# A nanobody against a winged helix-turn-helix protein

The site on this target, a winged helix-turn-helix domain-containing protein from Halobacteriales, poses a problem of mixed chemistry. Acidic and basic side chains lie close together among nonpolar patches, so a binder's charge can attract one neighbour while repelling the next, and covering a greasy surface can mean stripping water from a polar group.

The target sequence: MNSEDLQQSDREILRELRKGRCTPAALTDWTNLSNQTIHNRLNVLVAAGHVEKIHKSGLYQLIDDPERLKEGQ

The starting binder, a nanobody: QVQLQESGGGLVQAGGSLRLSCAVSGSVLSINDMDWYRQAPGKQRELVASLLRGGFTYYADSVKGRFTITRDNAKNTVYLQMNSLKPEDTAVYYCHAYRLYATRPPRADEYWGQGTQVTVSS

In silico complex, binder last:
């Protein structure tokens, strides 16, 4: 994905992932997003190669920040 | 820079309890994420528990409800309380520290302890 494809919910999730690894529970606390929205958008970001699910039980890490590309590419 | 030293491993009967400790020294204020991993013979190292920023925790399904990760900031020590131990929990347990730099792309430094053996007899 490029930064123009991102929803506002994606930007909030990415903001928190830039600060460290996240679980969906932590993201519901740190954003005002529903648990369902967080799971849906994490799945999209993982499929697009921006986020990695480190472990099967839901620990996530940012690996390729899509908003980095908006400033130079 | 960051050194990790595990302790508290040993031999315990099934159903018993152990508390592992991980003493953190060096640049301790730069570390926000602490993990416990374990590795059984012939198996890949697996994440057991994490203490994340904001006090959030993560547990592998196999240990959820039995293991608790905590931190004592005054002692710069992270603990893993292991209750209701099973023979399947037999492994070398490693303390792991994770520091993410807010760069583009994010960079991570990882620090590992030497490990402590936990053996659970039936």
């Amino acid at each position: 994905m490029n930064s123009e494809d991102l929803q506002q919910s994606d930007r909030e999730i990415l903001r928190e992932l830039r600060k460290g690894r996240c679980t969906p529970a932590a993201l519901t606390d740190w954003t005002n997003l529903s648990n369902q929205t967080i799971h849906n958008r994490l799945n999209v970001l993982v499929a697009a190669g921006h986020v990695e699910k480190i472990h099967k039980s839901g620990l996530y890490q940012l690996i390729d920040d899509p908003e980095r590309l908006k400033e130079g590419q | 820079q960051v050194q990790l030293q595990e302790s508290g491993g040993g031999l315990v009967q099934a159903g018993g309890s152990l508390r592992l400790s991980c003493a953190v020294s060096g640049s301790v204020l730069s570390i926000n994420d602490m993990d416990w991993y374990r590795q059984a013979p012939g198996k890949q190292r697996e994440l057991v528990a994490s203490l994340l920023r904001g006090g959030f925790t993560y547990y592998a399904d196999s240990v959820k409800g039995r293991f608790t990760i905590t931190r004592d900031n005054a002692k710069n020590t992270v603990y893993l309380q292991m209750n209701s131990l099973k023979p399947e929990d037999t492994a070398v347990y490693y303390c792991h520290a994770y520091r993410l730099y807010a760069t583009r792309p994010p960079r991570a430094d990882e620090y590992w302890g030497q490990g402590t053996q936990v053996t659970v007899s039936s």

Every structure and effect described here comes from computer prediction, not measurement. Numbering is sequential along each chain and follows no antibody scheme. Each mutant is made from, and compared with, the best design so far, called the incumbent.

## 1. Y58→F

Removing the hydroxyl from the binder's Y58, in CDR2, improves predicted binding. Both rings lie against the target's T23, H55, S57 and L59, so the contacts do not explain the gain. The hydroxyl has no hydrogen bond to the target, and perhaps costs something to bury. This mutant becomes the incumbent.

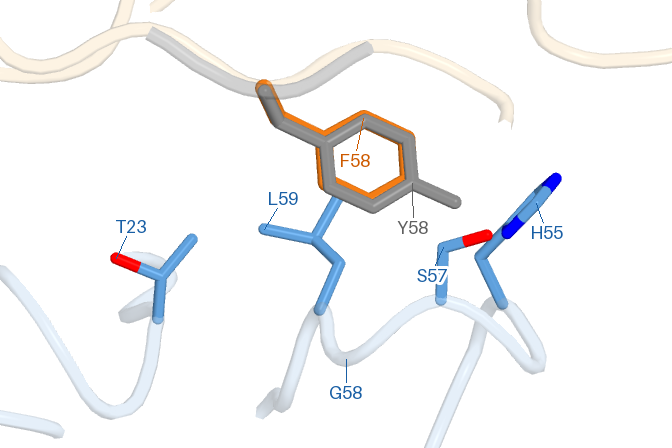
Y58→F beside the target's T23, H55, S57, G58 and L59, with the old side chain gray, the new one orange and target residues blue. These views use one predicted model apiece and draw its polar contacts as dashes; only those that persist from model to model count as bonds in the text.

## 2. R53→M

With methionine at CDR2 position 53, predicted binding is reduced. Arginine forms a salt bridge with the target's E16, hydrogen-bonds to its backbone, and rests against K19 and W30. The mutant has no reliable pose to inspect, but methionine is long and uncharged, which suggests that reach cannot replace those polar bonds.

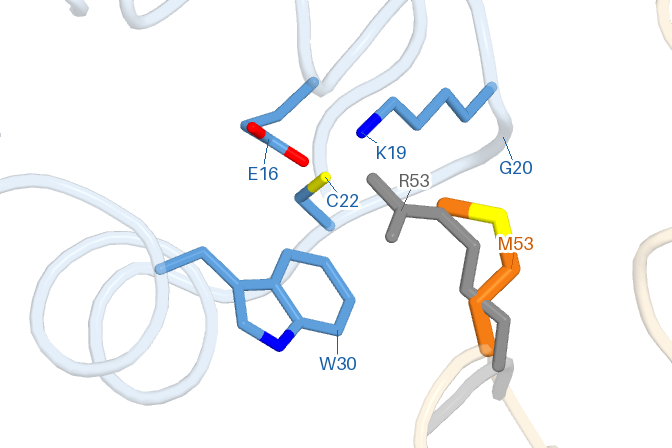
R53→M with the target's E16, K19, G20, C22 and W30.

## 3. R53→G

Glycine at the same position also reduces predicted binding, and the binder cannot be placed with confidence. Losing the side chain forfeits both the bonds to the target's E16 and the packing on W30. As with methionine, the missing charged group is a likely cause.

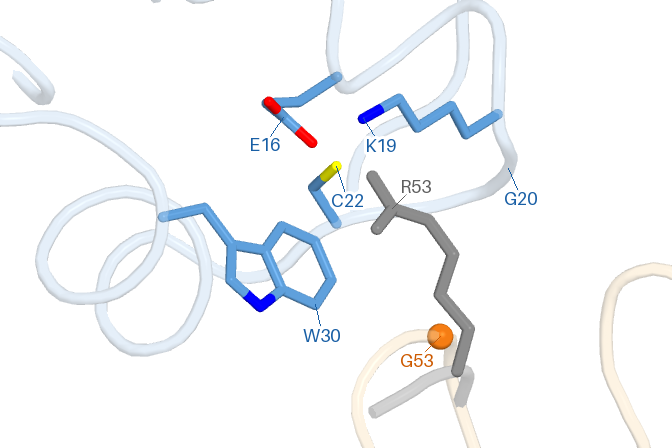
R53→G among the target's E16, K19, G20, C22 and W30.

## 4. D33→Q and F58→A

Predicted binding is reduced for this pair of mutations, with no dependable pose. In the incumbent, D33 of CDR1 forms a salt bridge with the target's R21, while F58 covers the patch around H55 and L59. Glutamine removes the charge and alanine removes the ring. Either or both could be responsible.

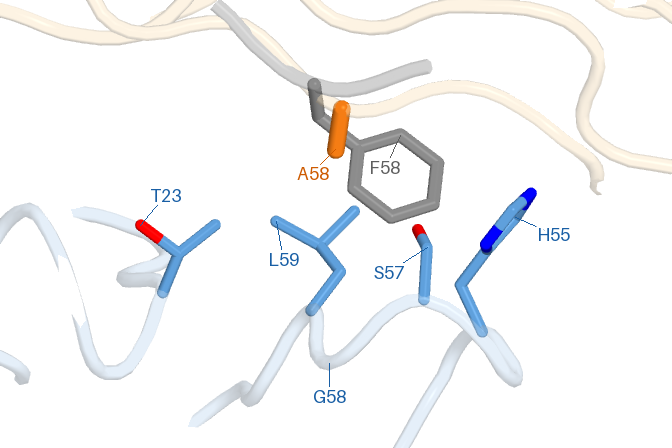
F58→A near the target's T23, H55, S57, G58 and L59.

## 5. R104→K

Exchanging arginine for lysine in CDR3 leaves predicted binding essentially unchanged. R104 forms a salt bridge with the target's E71 and hydrogen-bonds to the backbone of L69, but sits near the positive R68. Lysine loses the bridge, bonds to the backbone of R68 and touches K70, keeping the like-charge pairing. The bridge therefore seems dispensable, and the incumbent stays.

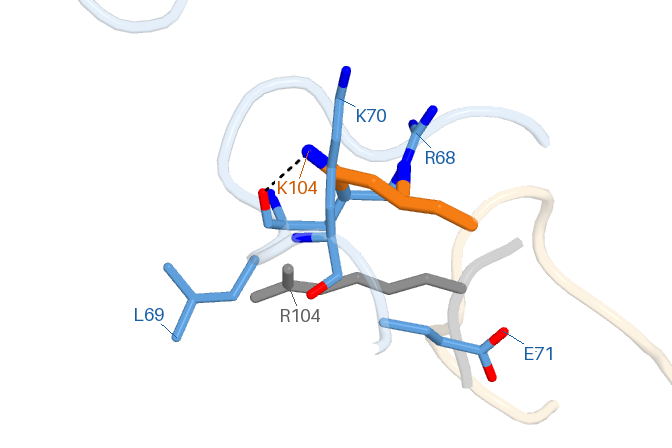
R104→K alongside the target's R68, L69, K70 and E71.

## 6. F58→D

Aspartate in place of the binder's F58 reduces predicted binding. The ring's contacts with the target's T23, H55, S57 and L59 give way to an uncertain pose. A short, charged side chain probably covers this patch poorly and is costly to remove from water.

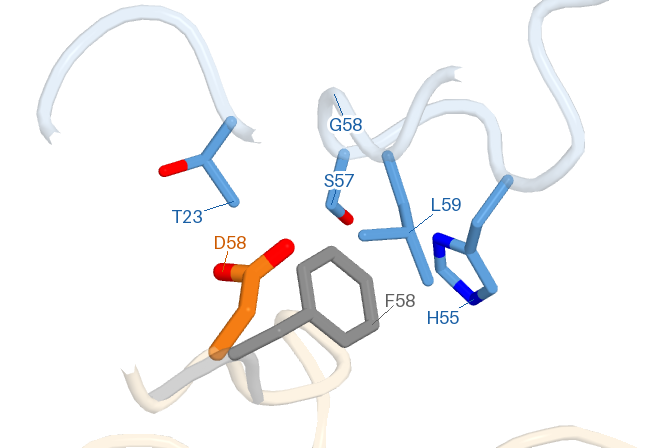
F58→D, laid onto the earlier design's pose, with the target's T23, H55, S57, G58 and L59.

## 7. R104→E

Reversing the charge at binder position 104 improves predicted binding. The salt bridge to the target's E71 goes, as does the like-charge pairing with R68. Glutamate lies along D65, R68, L69 and K70, with hydrogen bonds to the backbones of D65 and E71. Although it approaches the acidic D64, negative charge plausibly suits the neighbourhood of R68 and K70 better than arginine or lysine does. The new incumbent carries F58 and E104.

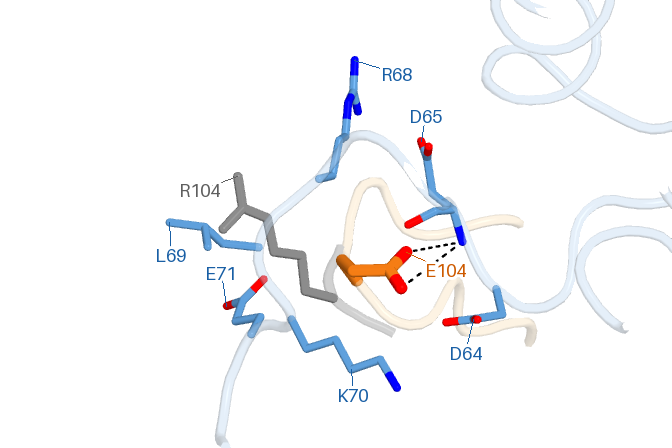
R104→E with the target's D64, D65, R68, L69, K70 and E71.

## 8. F58→W and E104→L

Together, these mutations reduce predicted binding. Tryptophan covers much the same patch as F58 but loses the target's G58, and the binder's framework residue L47 no longer touches the target's H55. Leucine keeps only R68 of glutamate's partners. A new hydrogen bond from the binder's N32 to the backbone of the target's K19 does not appear to compensate. This mutant alone cannot apportion the loss.

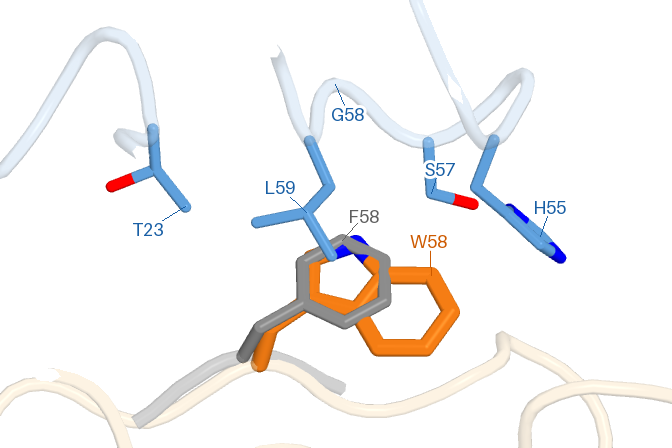
F58→W against the target's T23, H55, S57, G58 and L59.

## 9. L52→R

Predicted binding is sharply reduced by arginine at CDR2 position 52. Leucine makes a nonpolar contact with the target's L59, whereas the mutant finds no convincing pose. Arginine may be too long for the space, and its charge would sit near the target's R21.

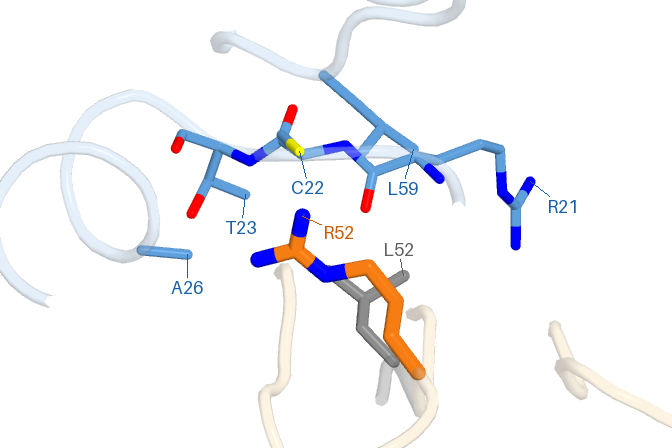
L52→R, laid onto the earlier design's pose, with the target's R21, C22, T23, A26 and L59.

## 10. F58→W

On its own, tryptophan at binder position 58 reduces predicted binding. It retains the target's T23, H55 and S57 but loses G58 and L59. Again the binder's L47 leaves H55 while its N32 gains a bond to the backbone of K19. The larger ring seems to shift how the binder sits, and is enough to cause a loss without L104.

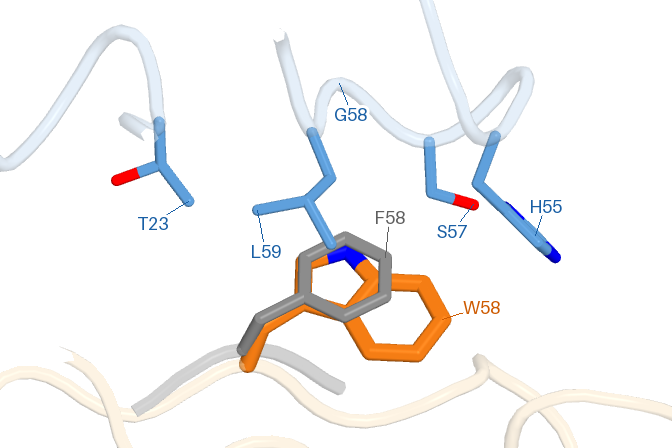
F58→W with the target's T23, H55, S57, G58 and L59.

## 11. Y98→W and Y101→L

These CDR3 mutations greatly improve predicted binding. Y98 lies against the target's R21 and hydrogen-bonds to Q61. Tryptophan gives up that bond but spreads across G20, R21 and Q61. Neither residue at 101 contacts the target consistently. The broader ring is an appealing explanation, though this mutant cannot separate the two changes. Both join F58 and E104 in the incumbent.

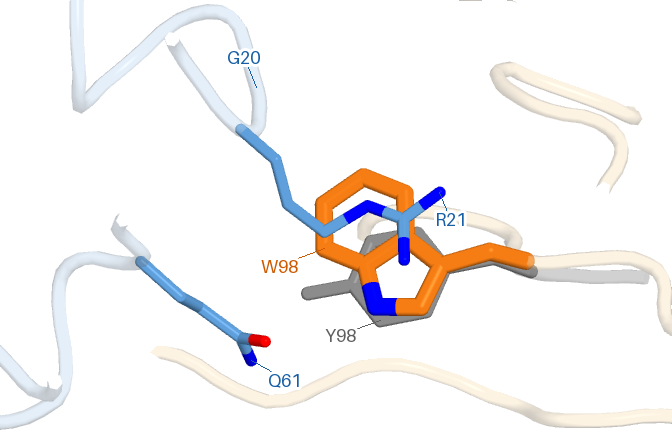
Y98→W beside the target's G20, R21 and Q61.

## 12. D35→P

Proline at CDR1 position 35 causes a large reduction in predicted binding. Aspartate forms a salt bridge with the target's R21, which proline only grazes. Nearby, the binder's W98 loses the target's G20, and its L100 moves from K19 to L62. The lost charge probably matters, but proline also restricts the backbone and may disturb the binder's shape.

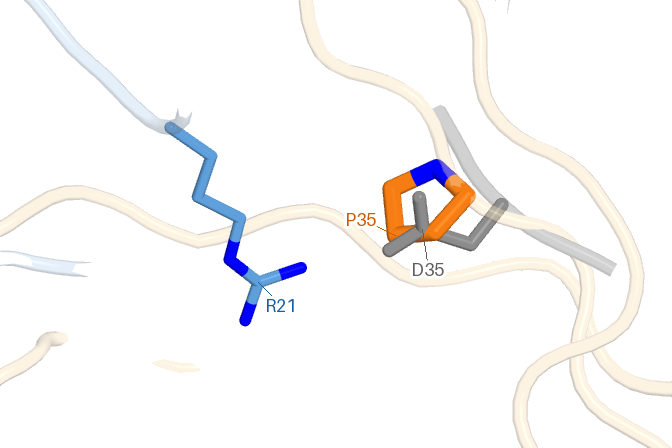
D35→P next to the target's R21.

## 13. L52→F

Phenylalanine at binder position 52 strongly reduces predicted binding and leaves the pose unresolved. In this incumbent, leucine touches both R21 and L59 of the target. Since a nonpolar ring fares badly just as arginine does, limited room is a simpler explanation than charge alone.

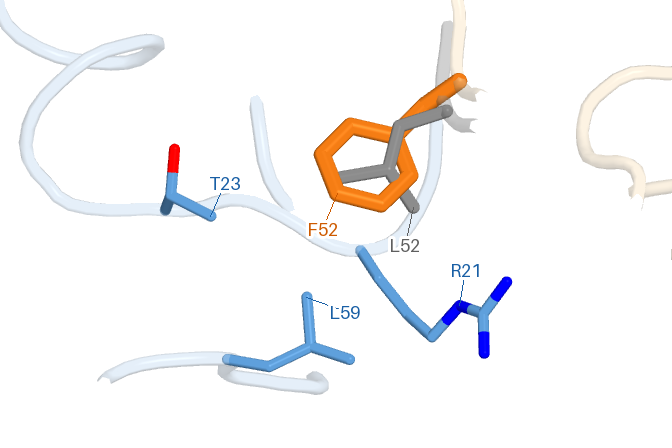
L52→F with the target's R21, T23 and L59.

## 14. E104→N

Predicted binding is reduced when the binder's E104 becomes asparagine. Glutamate here rests against the target's R68 and K70, close to the acidic D64 and D65. Asparagine escapes that repulsion and hydrogen-bonds to the backbones of D65, R68 and E71, while the binder's W98 loses the target's Q61. Extra hydrogen bonds need not help, and glutamate's charge or length may be worth more.

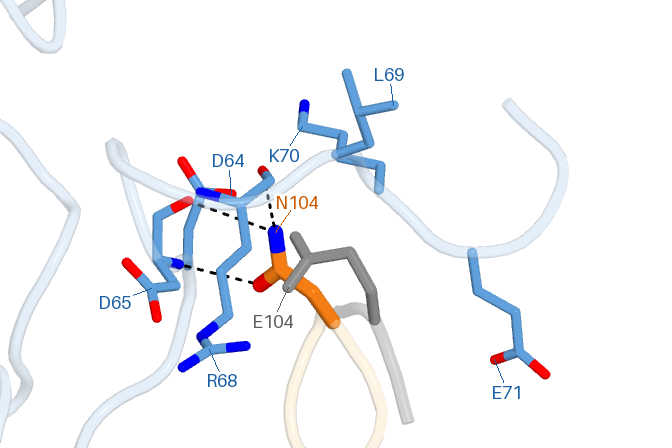
E104→N among the target's D64, D65, R68, L69, K70 and E71.

## 15. P106→L

Leucine at CDR3 position 106 reduces predicted binding substantially. It keeps proline's contacts with the target's L62 and I63 and adds Q61. However, the binder's W98 loses Q61 and its E104 loses K70. Proline may hold the loop in a shape that serves both residues, or leucine may crowd the tryptophan aside.

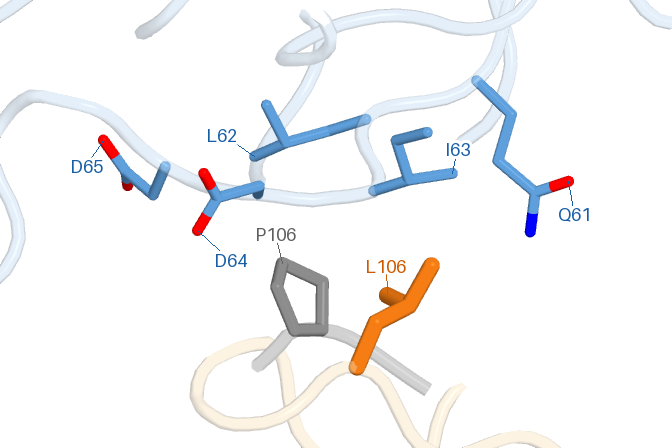
P106→L near the target's Q61, L62, I63, D64 and D65.

## 16. W98→Y

Restoring tyrosine at binder position 98, with L101 retained, reduces predicted binding. The hydrogen bond to the target's Q61 returns, but the packing against G20 and Q61 goes, and the binder's E104 regains bonds to the backbones of D65 and E71. This isolates a benefit from tryptophan, probably its broader coverage. The loss is smaller than the joint gain in mutant 11, so L101 may also contribute.

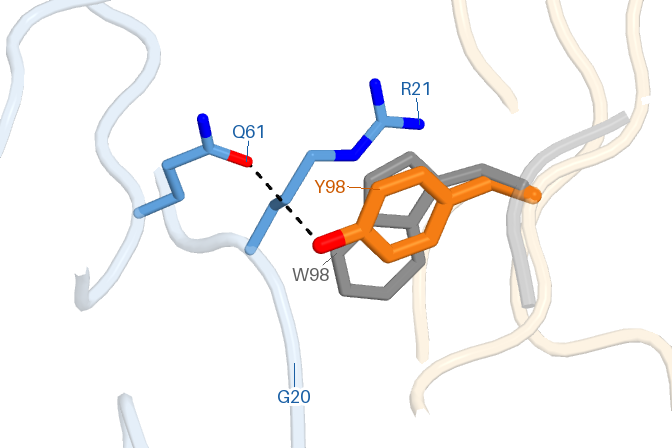
W98→Y with the target's G20, R21 and Q61.

## 17. W98→E

With glutamate at binder position 98, predicted binding is greatly reduced. It forms a salt bridge with the target's R21 but gives up the ring's packing across G20, R21 and Q61. The binder's D33 and D35 already pair with that arginine, so another acid probably adds little in return for the lost surface.

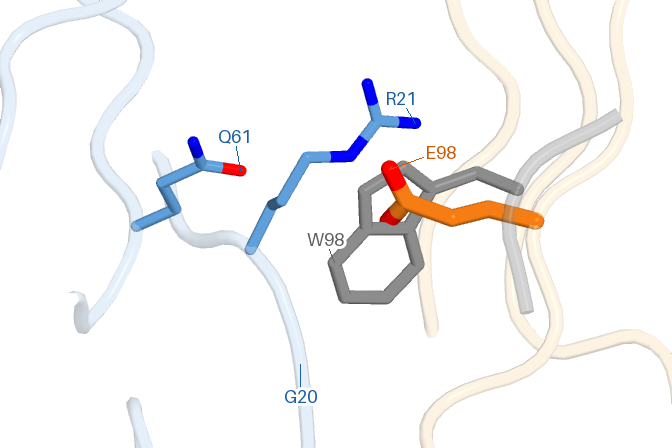
W98→E beside the target's G20, R21 and Q61.

## What this target wants from a binder

The best design is mutant 11, carrying Y58→F, Y98→W, Y101→L and R104→E. Its modelled interface is confident, and its predicted binding is greatly improved over the start.

Its sequence: QVQLQESGGGLVQAGGSLRLSCAVSGSVLSINDMDWYRQAPGKQRELVASLLRGGFTFYADSVKGRFTITRDNAKNTVYLQMNSLKPEDTAVYYCHAWRLLATEPPRADEYWGQGTQVTVSS

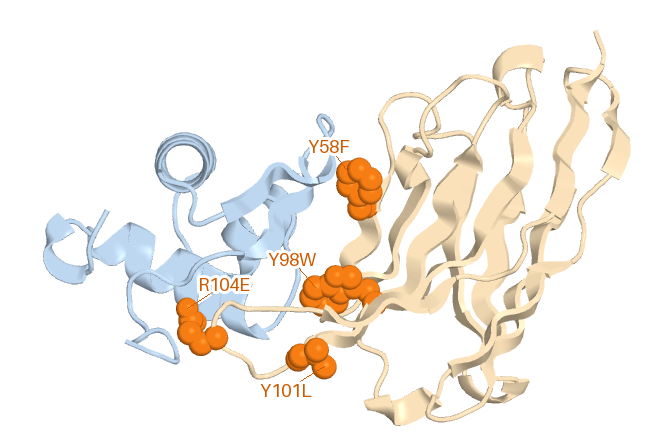
The whole final complex, with the target pale blue, the binder pale orange and side chains that differ from the start shown as orange spheres.

The predictions favor surrounding the target's R21 with acids at binder positions 33 and 35 and a broad tryptophan ring at 98, although D33 is never changed alone. In CDR2 they favor a compact leucine at 52, arginine at 53 to reach the target's E16, and phenylalanine at 58 over the patch around H55 and L59. In CDR3 they favor glutamate at 104 near the target's R68 and K70, and proline at 106 against L62 and I63.

The binder's F56, on the target's A26, D29 and W30, also carries part of the interface, as do its L47, D61 and L100, but alternatives there are untested. The role of L101 remains open.

The predictions argue against enlarging 52 or 58, putting an acid in place of the ring at 58 or 98, removing the charge at 53, introducing proline at 35 or replacing it with leucine at 106. Across this site, an added salt bridge or hydrogen bond is a weaker guide to predicted binding than how well a side chain suits its neighbours.